Q: An isoleucine sits in a loop of the Burkholderiales hemin receptor, beside a helix rich in alanine. How does a nanobody meet that site?

The target sequence: MDQQTITLVQDSWAKVIPIAPAAGALFYANLFEADPSLKALFKGDMTQQASKLMQMINAAVAKLDDLDSLVPVLQQLGQRHSTYGVQPAHYDTVGAALLKTIEQGLGPAFTPATKEAWASVYGLIASVMMAETNAKA

The starting nanobody: QVQLQESGGGLVQAGGSLRLSCAASGTIFSVIVNGWYRQAPGKQREWVAGIFRTGKIVYADFVKGRFTISRDNAKNTVFLQMNSLKPEDTAVYYCNRIYFGEDGAAYPWGKGTQVTVSS

This is the structural model for those sequences.
């Protein structure tokens, strides 16, 4: 992954961090709008779920320039989502919801270059997460 | 560059209602999100509600339909209608907003308005 892509994602994520509670709530709102059936997979306090999601995204973003450190983070995330019943086919829906959330959280700062950088990072993340799930199936 | 002024707080009996306002002065064109937060004595500030530039609205779970965030773009004002108030809602309520100015992101906060809910 090139340094420009990493820099674009890390710099833009730093702008989302101050609104992490709202961004996490927004992600689940976008996700459930896109696929209402996923709502049944999430019980209890969605504020807690959103906080946990933001922490996991933050940890992954922080390690984009160190792929050896990033892979274990992504493996944990993939295993947790499989445990929650998220299927490999859901990764496109999740990716779309994540990109929409980043766009809404960045507004005018969501340039075409930033969008492409996030799409590339998500593509790598999803590949690693699905590869671990498929290898165990 | 942007200054925020909260108003509408006060003392109210449990079950009552208050409407908070957050008026902004300065340039508003790049506002991304407006938020309401609260801080009770001895506790950390916690997020209550947000309204994004796109109109999307999100709430913390403890709101449970009791509060409504809204905005009036013509007046550069954001509101929090608080109904069915409980003593645990007692806090200083702050508004903030996120916008991108010439020097990057900015996160101004208001000075807060006290809400006290008596049992």
């Amino acid at each position: 992954m090139d340094q420009q892509t990493i820099t674009l994602v890390q710099d833009s994520w730093a702008k989302v961090i101050p609104i992490a509670p709202a961004a996490g709530a927004l992600f689940y709102a976008n996700l459930f709008e896109a696929d209402p059936s996923l709502k049944a997979l999430f019980k209890g306090d969605m504020t807690q779920q959103a906080s946990k999601l933001m922490q996991m995204i933050n940890a992954a973003v922080a390690k984009l320039d160190d792929l050896d450190s990033l892979v274990p983070v992504l493996q944990q995330l993939g295993q947790r989502h499989s445990t929650y019943g998220v299927q490999p086919a859901h990764y496109d829906t999740v990716g779309a919801a994540l990109l929409k959330t980043i766009e809404q959280g960045l507004g005018p700062a969501f340039t075409p270059a930033t969008k492409e950088a996030w799409a590339s990072v998500y593509g790598l993340i999803a590949s690693v997460m699905m590869a671990e799930t498929n290898a165990k199936a | 560059q942007v200054q925020l002024q909260e108003s509408g707080g006060g003392l109210v009996q449990a079950g009552g209602s208050l409407r908070l306002s957050c008026a902004a002065s300065g340039t508003i064109f790049s506002v991304i999100v407006n938020g309401w937060y609260r801080q009770a004595p001895g506790k950390q500030r916690e997020w209550v509600a947000g309204i994004f530039r796109t109109g999307k609205i999100v709430y913390a779970d403890f709101v449970k339909g009791r509060f409504t965030i809204s905005r009036d773009n013509a007046k550069n004002t954001v509101f929090l209608q608080m109904n069915s108030l409980k003593p645990e809602d007692t806090a200083v309520y702050y508004c903030n907003r996120i916008y991108f100015g010439e020097d990057g992101a900015a996160y101004p906060w208001g000075k807060g308005t006290q809400v006290t809910v008596s049992s």

A: With each chain numbered sequentially, binder Val33 and Ile98 touch that residue, target Ile19, while binder Trp47, Phe52 and Val58 cover the helix around target Ala22. All structures and binding effects here are computed predictions, not measurements.

Q: Does mutating the binder's valine 33 to leucine gain affinity?

A: Yes, predicted affinity improves, and this candidate becomes the current lead. Both CDR1 side chains rest against target Ile19. The longer leucine probably fits that nonpolar surface better, although binder Phe52 loses its own contact there.

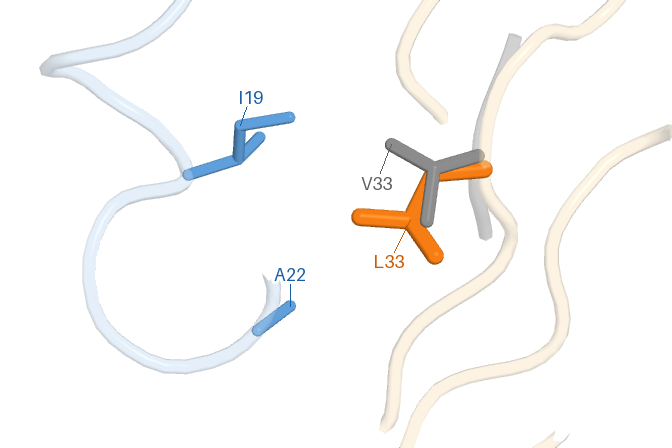
Valine 33 to leucine near target Ile19 and Ala22, with the old side chain gray, the new one orange and target residues blue. These views use one predicted model apiece and draw its polar contacts as dashes; a bond that most other predictions lack is treated as absent in the text.

Q: Would you keep or drop phenylalanine 100 to asparagine?

A: Keep it; modelled binding improves. This CDR3 position trades target Lys15, Leu106 and Ala109 for Pro108, and binder Asp61 stops resting on target Met46. The ring may be an awkward fit, but the contacts alone don't explain the gain.

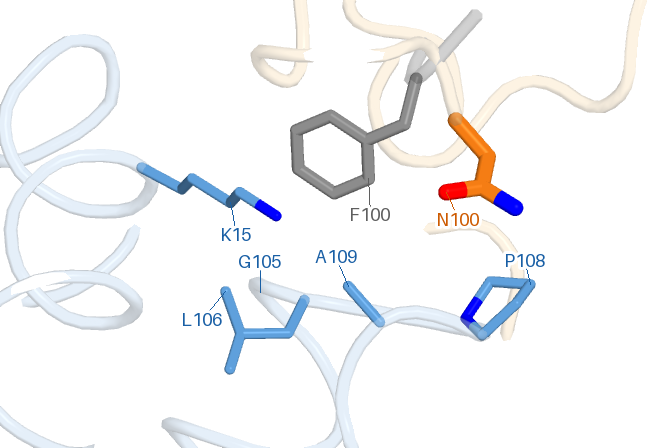
Phenylalanine 100 to asparagine, with target Lys15, Leu106, Pro108 and Ala109.

Q: Is a candidate with valine 58 to tyrosine and asparagine 100 to tryptophan stronger or weaker than the current lead?

A: Far weaker in the prediction, so it is dropped. Binder Val58 in CDR2 had nestled against target Ala22, Ala25 and Leu26, and binder Asn100 against target Pro108. The candidate cannot be placed reliably on the target. Crowding by either large ring is plausible.

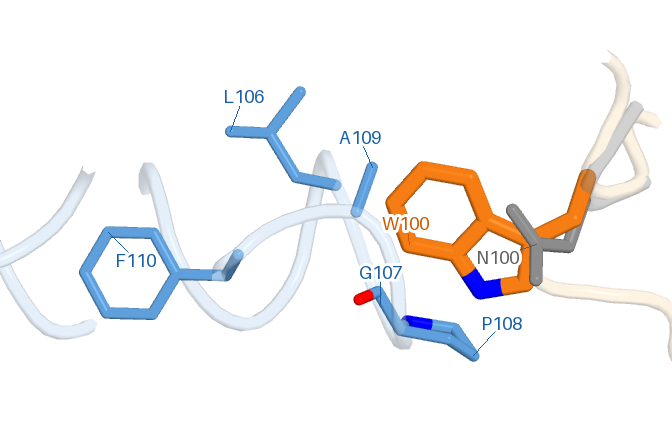
Asparagine 100 to tryptophan, overlaid on the earlier design's pose near target Leu106, Pro108 and Phe110.

Q: Do isoleucine 32 to asparagine and asparagine 100 to isoleucine make a better binder?

A: Yes, they are predicted to, and both carry forward. Binder Ile32 simply touched target Gly105, whereas Asn32 hydrogen-bonds to the target backbone at Gly105 and Leu106. Binder position 100 leaves target Pro108 for Lys15 and Leu106. Hydrogen bonds also appear from binder Asp61 and Gly101 to target Met46 and Lys15, respectively. An amide suits exposed loop backbone, but either mutation could supply the gain.

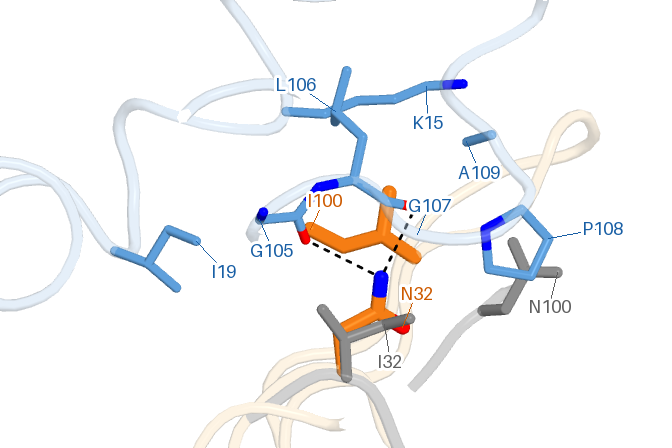
Isoleucine 32 to asparagine and asparagine 100 to isoleucine, with target Lys15, Gly105, Leu106 and Pro108.

Q: Which way does binding move with arginine 53 to tyrosine and isoleucine 100 to valine?

A: Sharply downward in the model, so neither stays. In CDR2, binder position 53 shifts from target Pro108 to Gln104 and Gly107. The shorter Val100 holds target Lys15 but loses Leu106, and binder Gly101 and Tyr107 lose their hydrogen bonds to that lysine. New packing elsewhere apparently cannot compensate.

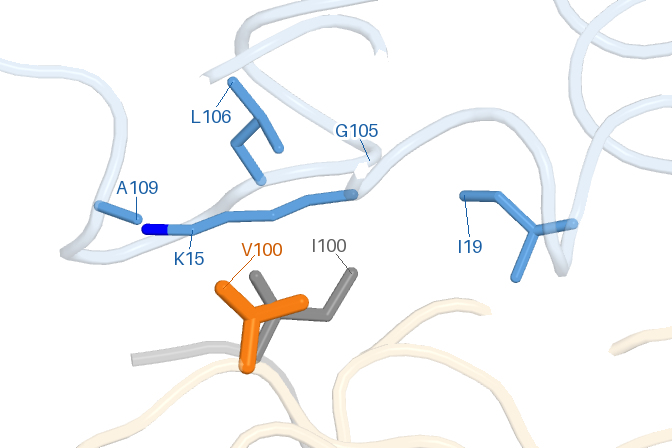
Isoleucine 100 to valine, with target Lys15, Ile19 and Leu106.

Q: How is binding affected by lysine 56 to leucine?

A: Very negatively, by prediction, so the lysine stays. It lies along target Leu26 and forms a salt bridge with target Glu33. Leucine does neither and touches target Gln104 instead. Losing the charge pair is a likely cause, though contacts elsewhere go too.

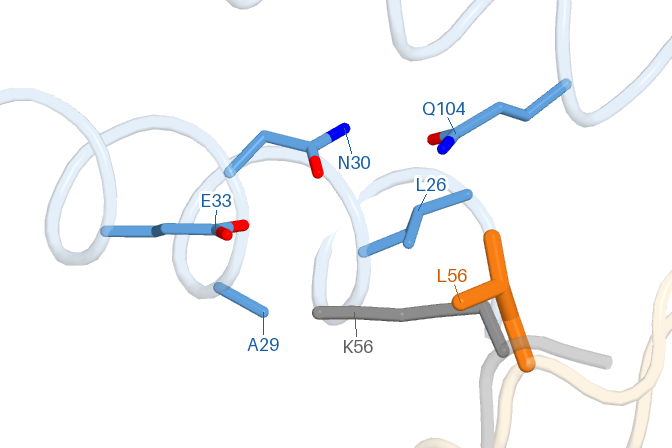
Lysine 56 to leucine, with target Leu26, Glu33 and Gln104.

Q: Is there an affinity gain from isoleucine 98 to threonine with isoleucine 100 to leucine?

A: No, computed affinity falls, and the current lead stands. Binder Thr98 still meets target Ile19, with a less hydrophobic side chain, while Leu100 exchanges target Lys15 and Leu106 for Pro108. Hydrogen bonds to both abandoned residues also disappear, suggesting a poorer loop fit from either mutation.

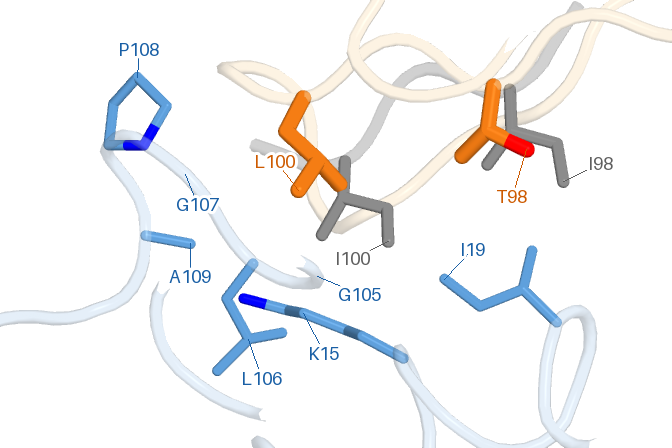
Isoleucine 98 to threonine and isoleucine 100 to leucine, with target Lys15, Ile19, Leu106 and Pro108.

Q: Would you keep or drop alanine 106 to leucine with tyrosine 107 to aspartate?

A: Drop it; predicted binding suffers badly. Binder position 106 has no lasting target contact either way. Binder Tyr107 had leaned on target Pro18 and hydrogen-bonded to the target's Lys15 backbone, and aspartate does neither. Binder Asn32 and Asp61 each lose a hydrogen bond too.

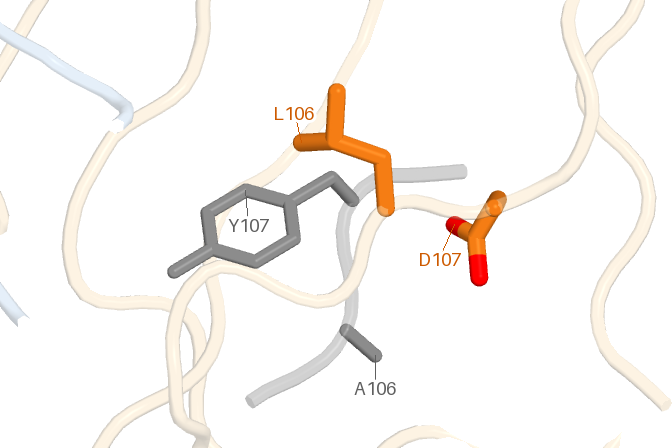
Alanine 106 to leucine and tyrosine 107 to aspartate, with the old binder overlaid on the new pose.

Q: Is leucine 33 to valine with tyrosine 107 to aspartate stronger or weaker than the current lead?

A: Much weaker, as modelled, and it is set aside. Valine still touches target Ile19, but reverses an earlier gain. Binder Asp107 again finds no steady partner, which makes it suspect, although it never appears alone.

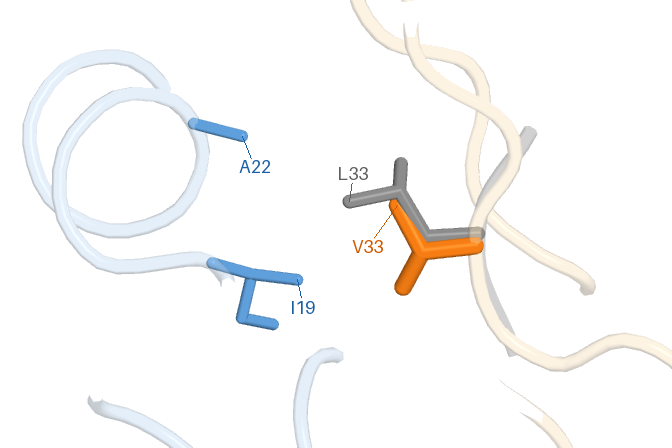
Leucine 33 to valine, with target Ile19 and Ala22.

Q: Do threonine 54 to aspartate and isoleucine 98 to tyrosine make a better binder?

A: Yes, by prediction, and this becomes the current lead. Binder Thr54 only grazed target Gln104, whereas aspartate sits against it and accepts a hydrogen bond. Binder Tyr98 keeps target Ile19, adds Pro18 and bonds to the Lys15 backbone, while binder Gly101 and Tyr107 give up their bonds to that lysine. Tyrosine offers both a packing ring and a polar tip, but the two mutations' shares can't be separated.

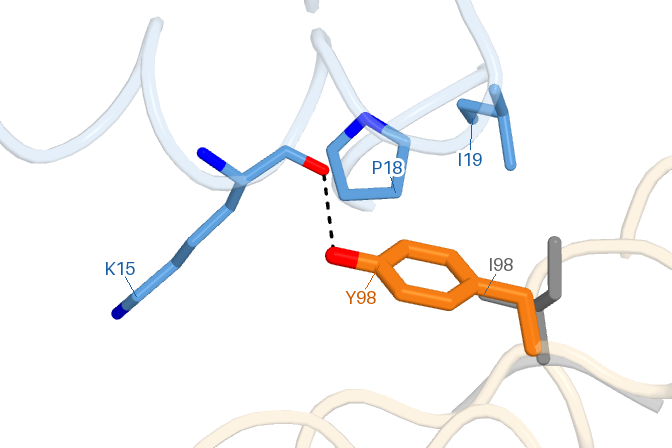
Isoleucine 98 to tyrosine, with target Lys15, Pro18 and Ile19.

Q: Which way does binding move with phenylalanine 52 to aspartate and aspartate 54 to glycine?

A: Steeply downward in the prediction, so both are discarded. Binder Phe52 covered target Ala22, Leu26 and Gly105. Its replacement hydrogen-bonds to target Gln104, which binder Gly54 no longer holds. Uncovering the nonpolar patch probably contributes.

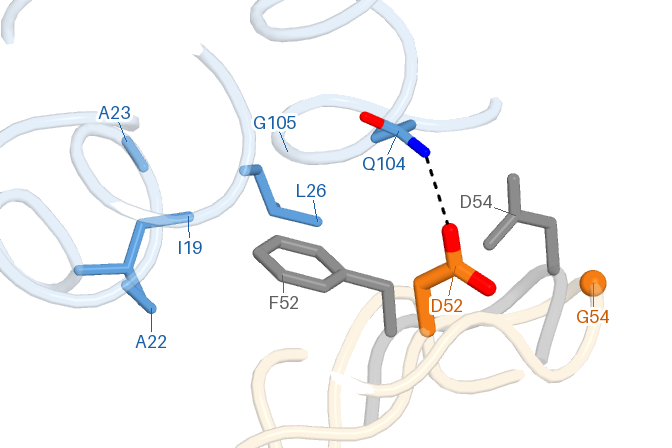
Phenylalanine 52 to aspartate and aspartate 54 to glycine, with target Ala22, Leu26, Gln104 and Gly105.

Q: How is binding affected by phenylalanine 52 to isoleucine with tyrosine 98 to arginine?

A: The computed effect is strongly negative, so the current lead holds. Binder Ile52 reaches target Leu26 and Gln104 but misses Ala22 and Gly105. Binder Arg98 retains target Ile19 without Pro18 or the Lys15 bond. Either ring could be the costlier loss.

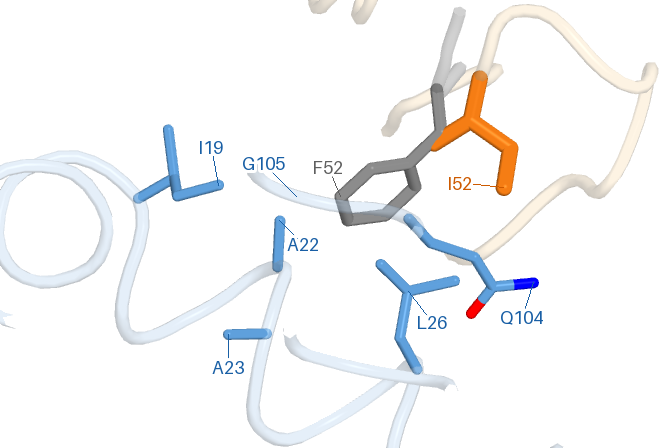
Phenylalanine 52 to isoleucine, with target Ala22, Leu26, Gln104 and Gly105.

Q: Is tyrosine 59 to phenylalanine a gain-of-affinity mutation?

A: No, predicted affinity is about unchanged, and tyrosine stays. Either CDR2 ring only brushes target Ala25, so the hydroxyl seems to matter little.

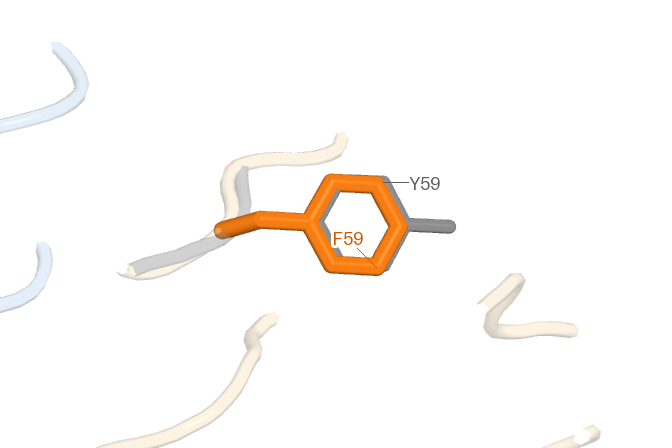
Tyrosine 59 to phenylalanine, with no target residue near enough to draw.

Q: Would you keep or drop lysine 56 to arginine?

A: Either way; modelled binding hardly shifts, so lysine remains. Arginine preserves the contact with target Leu26 and the Glu33 salt bridge. It adds a hydrogen bond to target Asn30 but approaches the target's positive Lys100, and these effects may cancel.

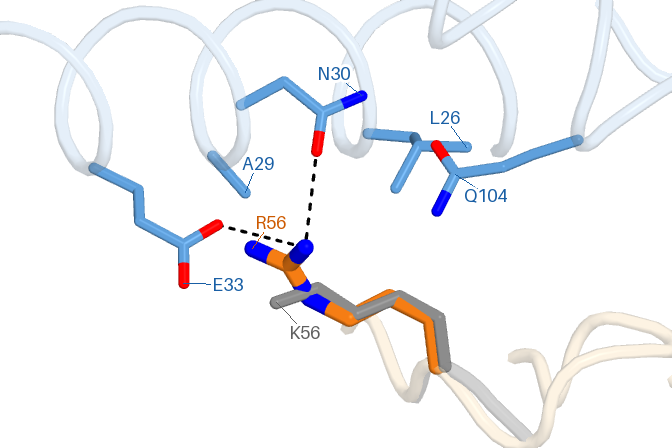
Lysine 56 to arginine, with target Leu26, Asn30 and Glu33.

Q: Is tyrosine 107 to leucine stronger or weaker than the current lead?

A: Neither; it is predicted about on par and isn't adopted. Tyrosine rests on target Pro18, which leucine scarcely reaches. That packing seems dispensable, at least with binder Tyr98 also covering the proline.

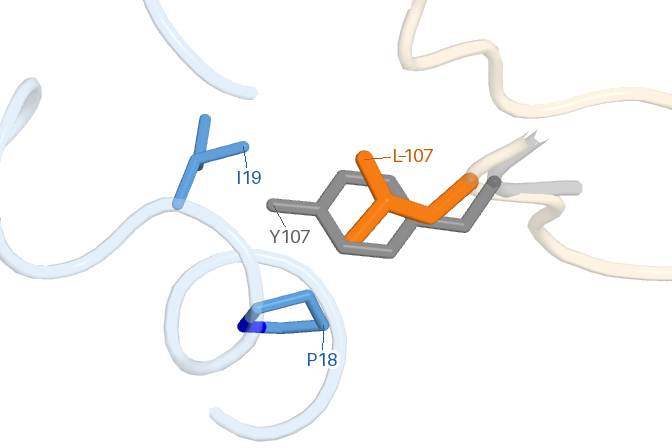
Tyrosine 107 to leucine, with target Pro18 and Ile19.

Q: Which design comes out best overall?

A: The one carrying Asn32, Leu33, Asp54, Tyr98 and Ile100. It is predicted to bind far better than the start, with a confidently modelled interface.

Its sequence: QVQLQESGGGLVQAGGSLRLSCAASGTIFSVNLNGWYRQAPGKQREWVAGIFRDGKIVYADFVKGRFTISRDNAKNTVFLQMNSLKPEDTAVYYCNRYYIGEDGAAYPWGKGTQVTVSS

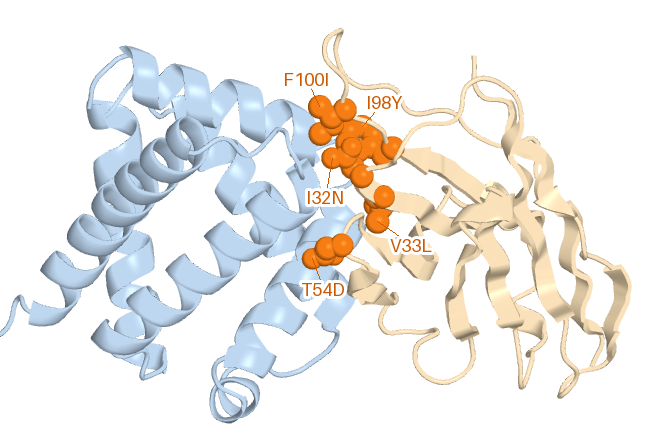
The final complex, with the target pale blue, the binder pale orange and side chains that differ from the start as orange spheres.

Q: What does this target want from a binder?

A: The predictions favor a nonpolar center, with binder Leu33 on target Ile19 and binder Trp47, Phe52 and Val58 across the helix bearing target Ala22, Ala25 and Leu26. They also favor lysine or arginine at binder position 56, facing target Glu33. Support for the rest comes from paired mutations: binder Asn32 bonding to loop backbone, Asp54 meeting target Gln104, Tyr98 spanning target Lys15, Pro18 and Ile19, and Ile100 against target Lys15 and Leu106.

They argue against leucine at binder position 56 and, less certainly, against replacing Phe52, putting aspartate at 107, or placing large rings at 58 and 100 together.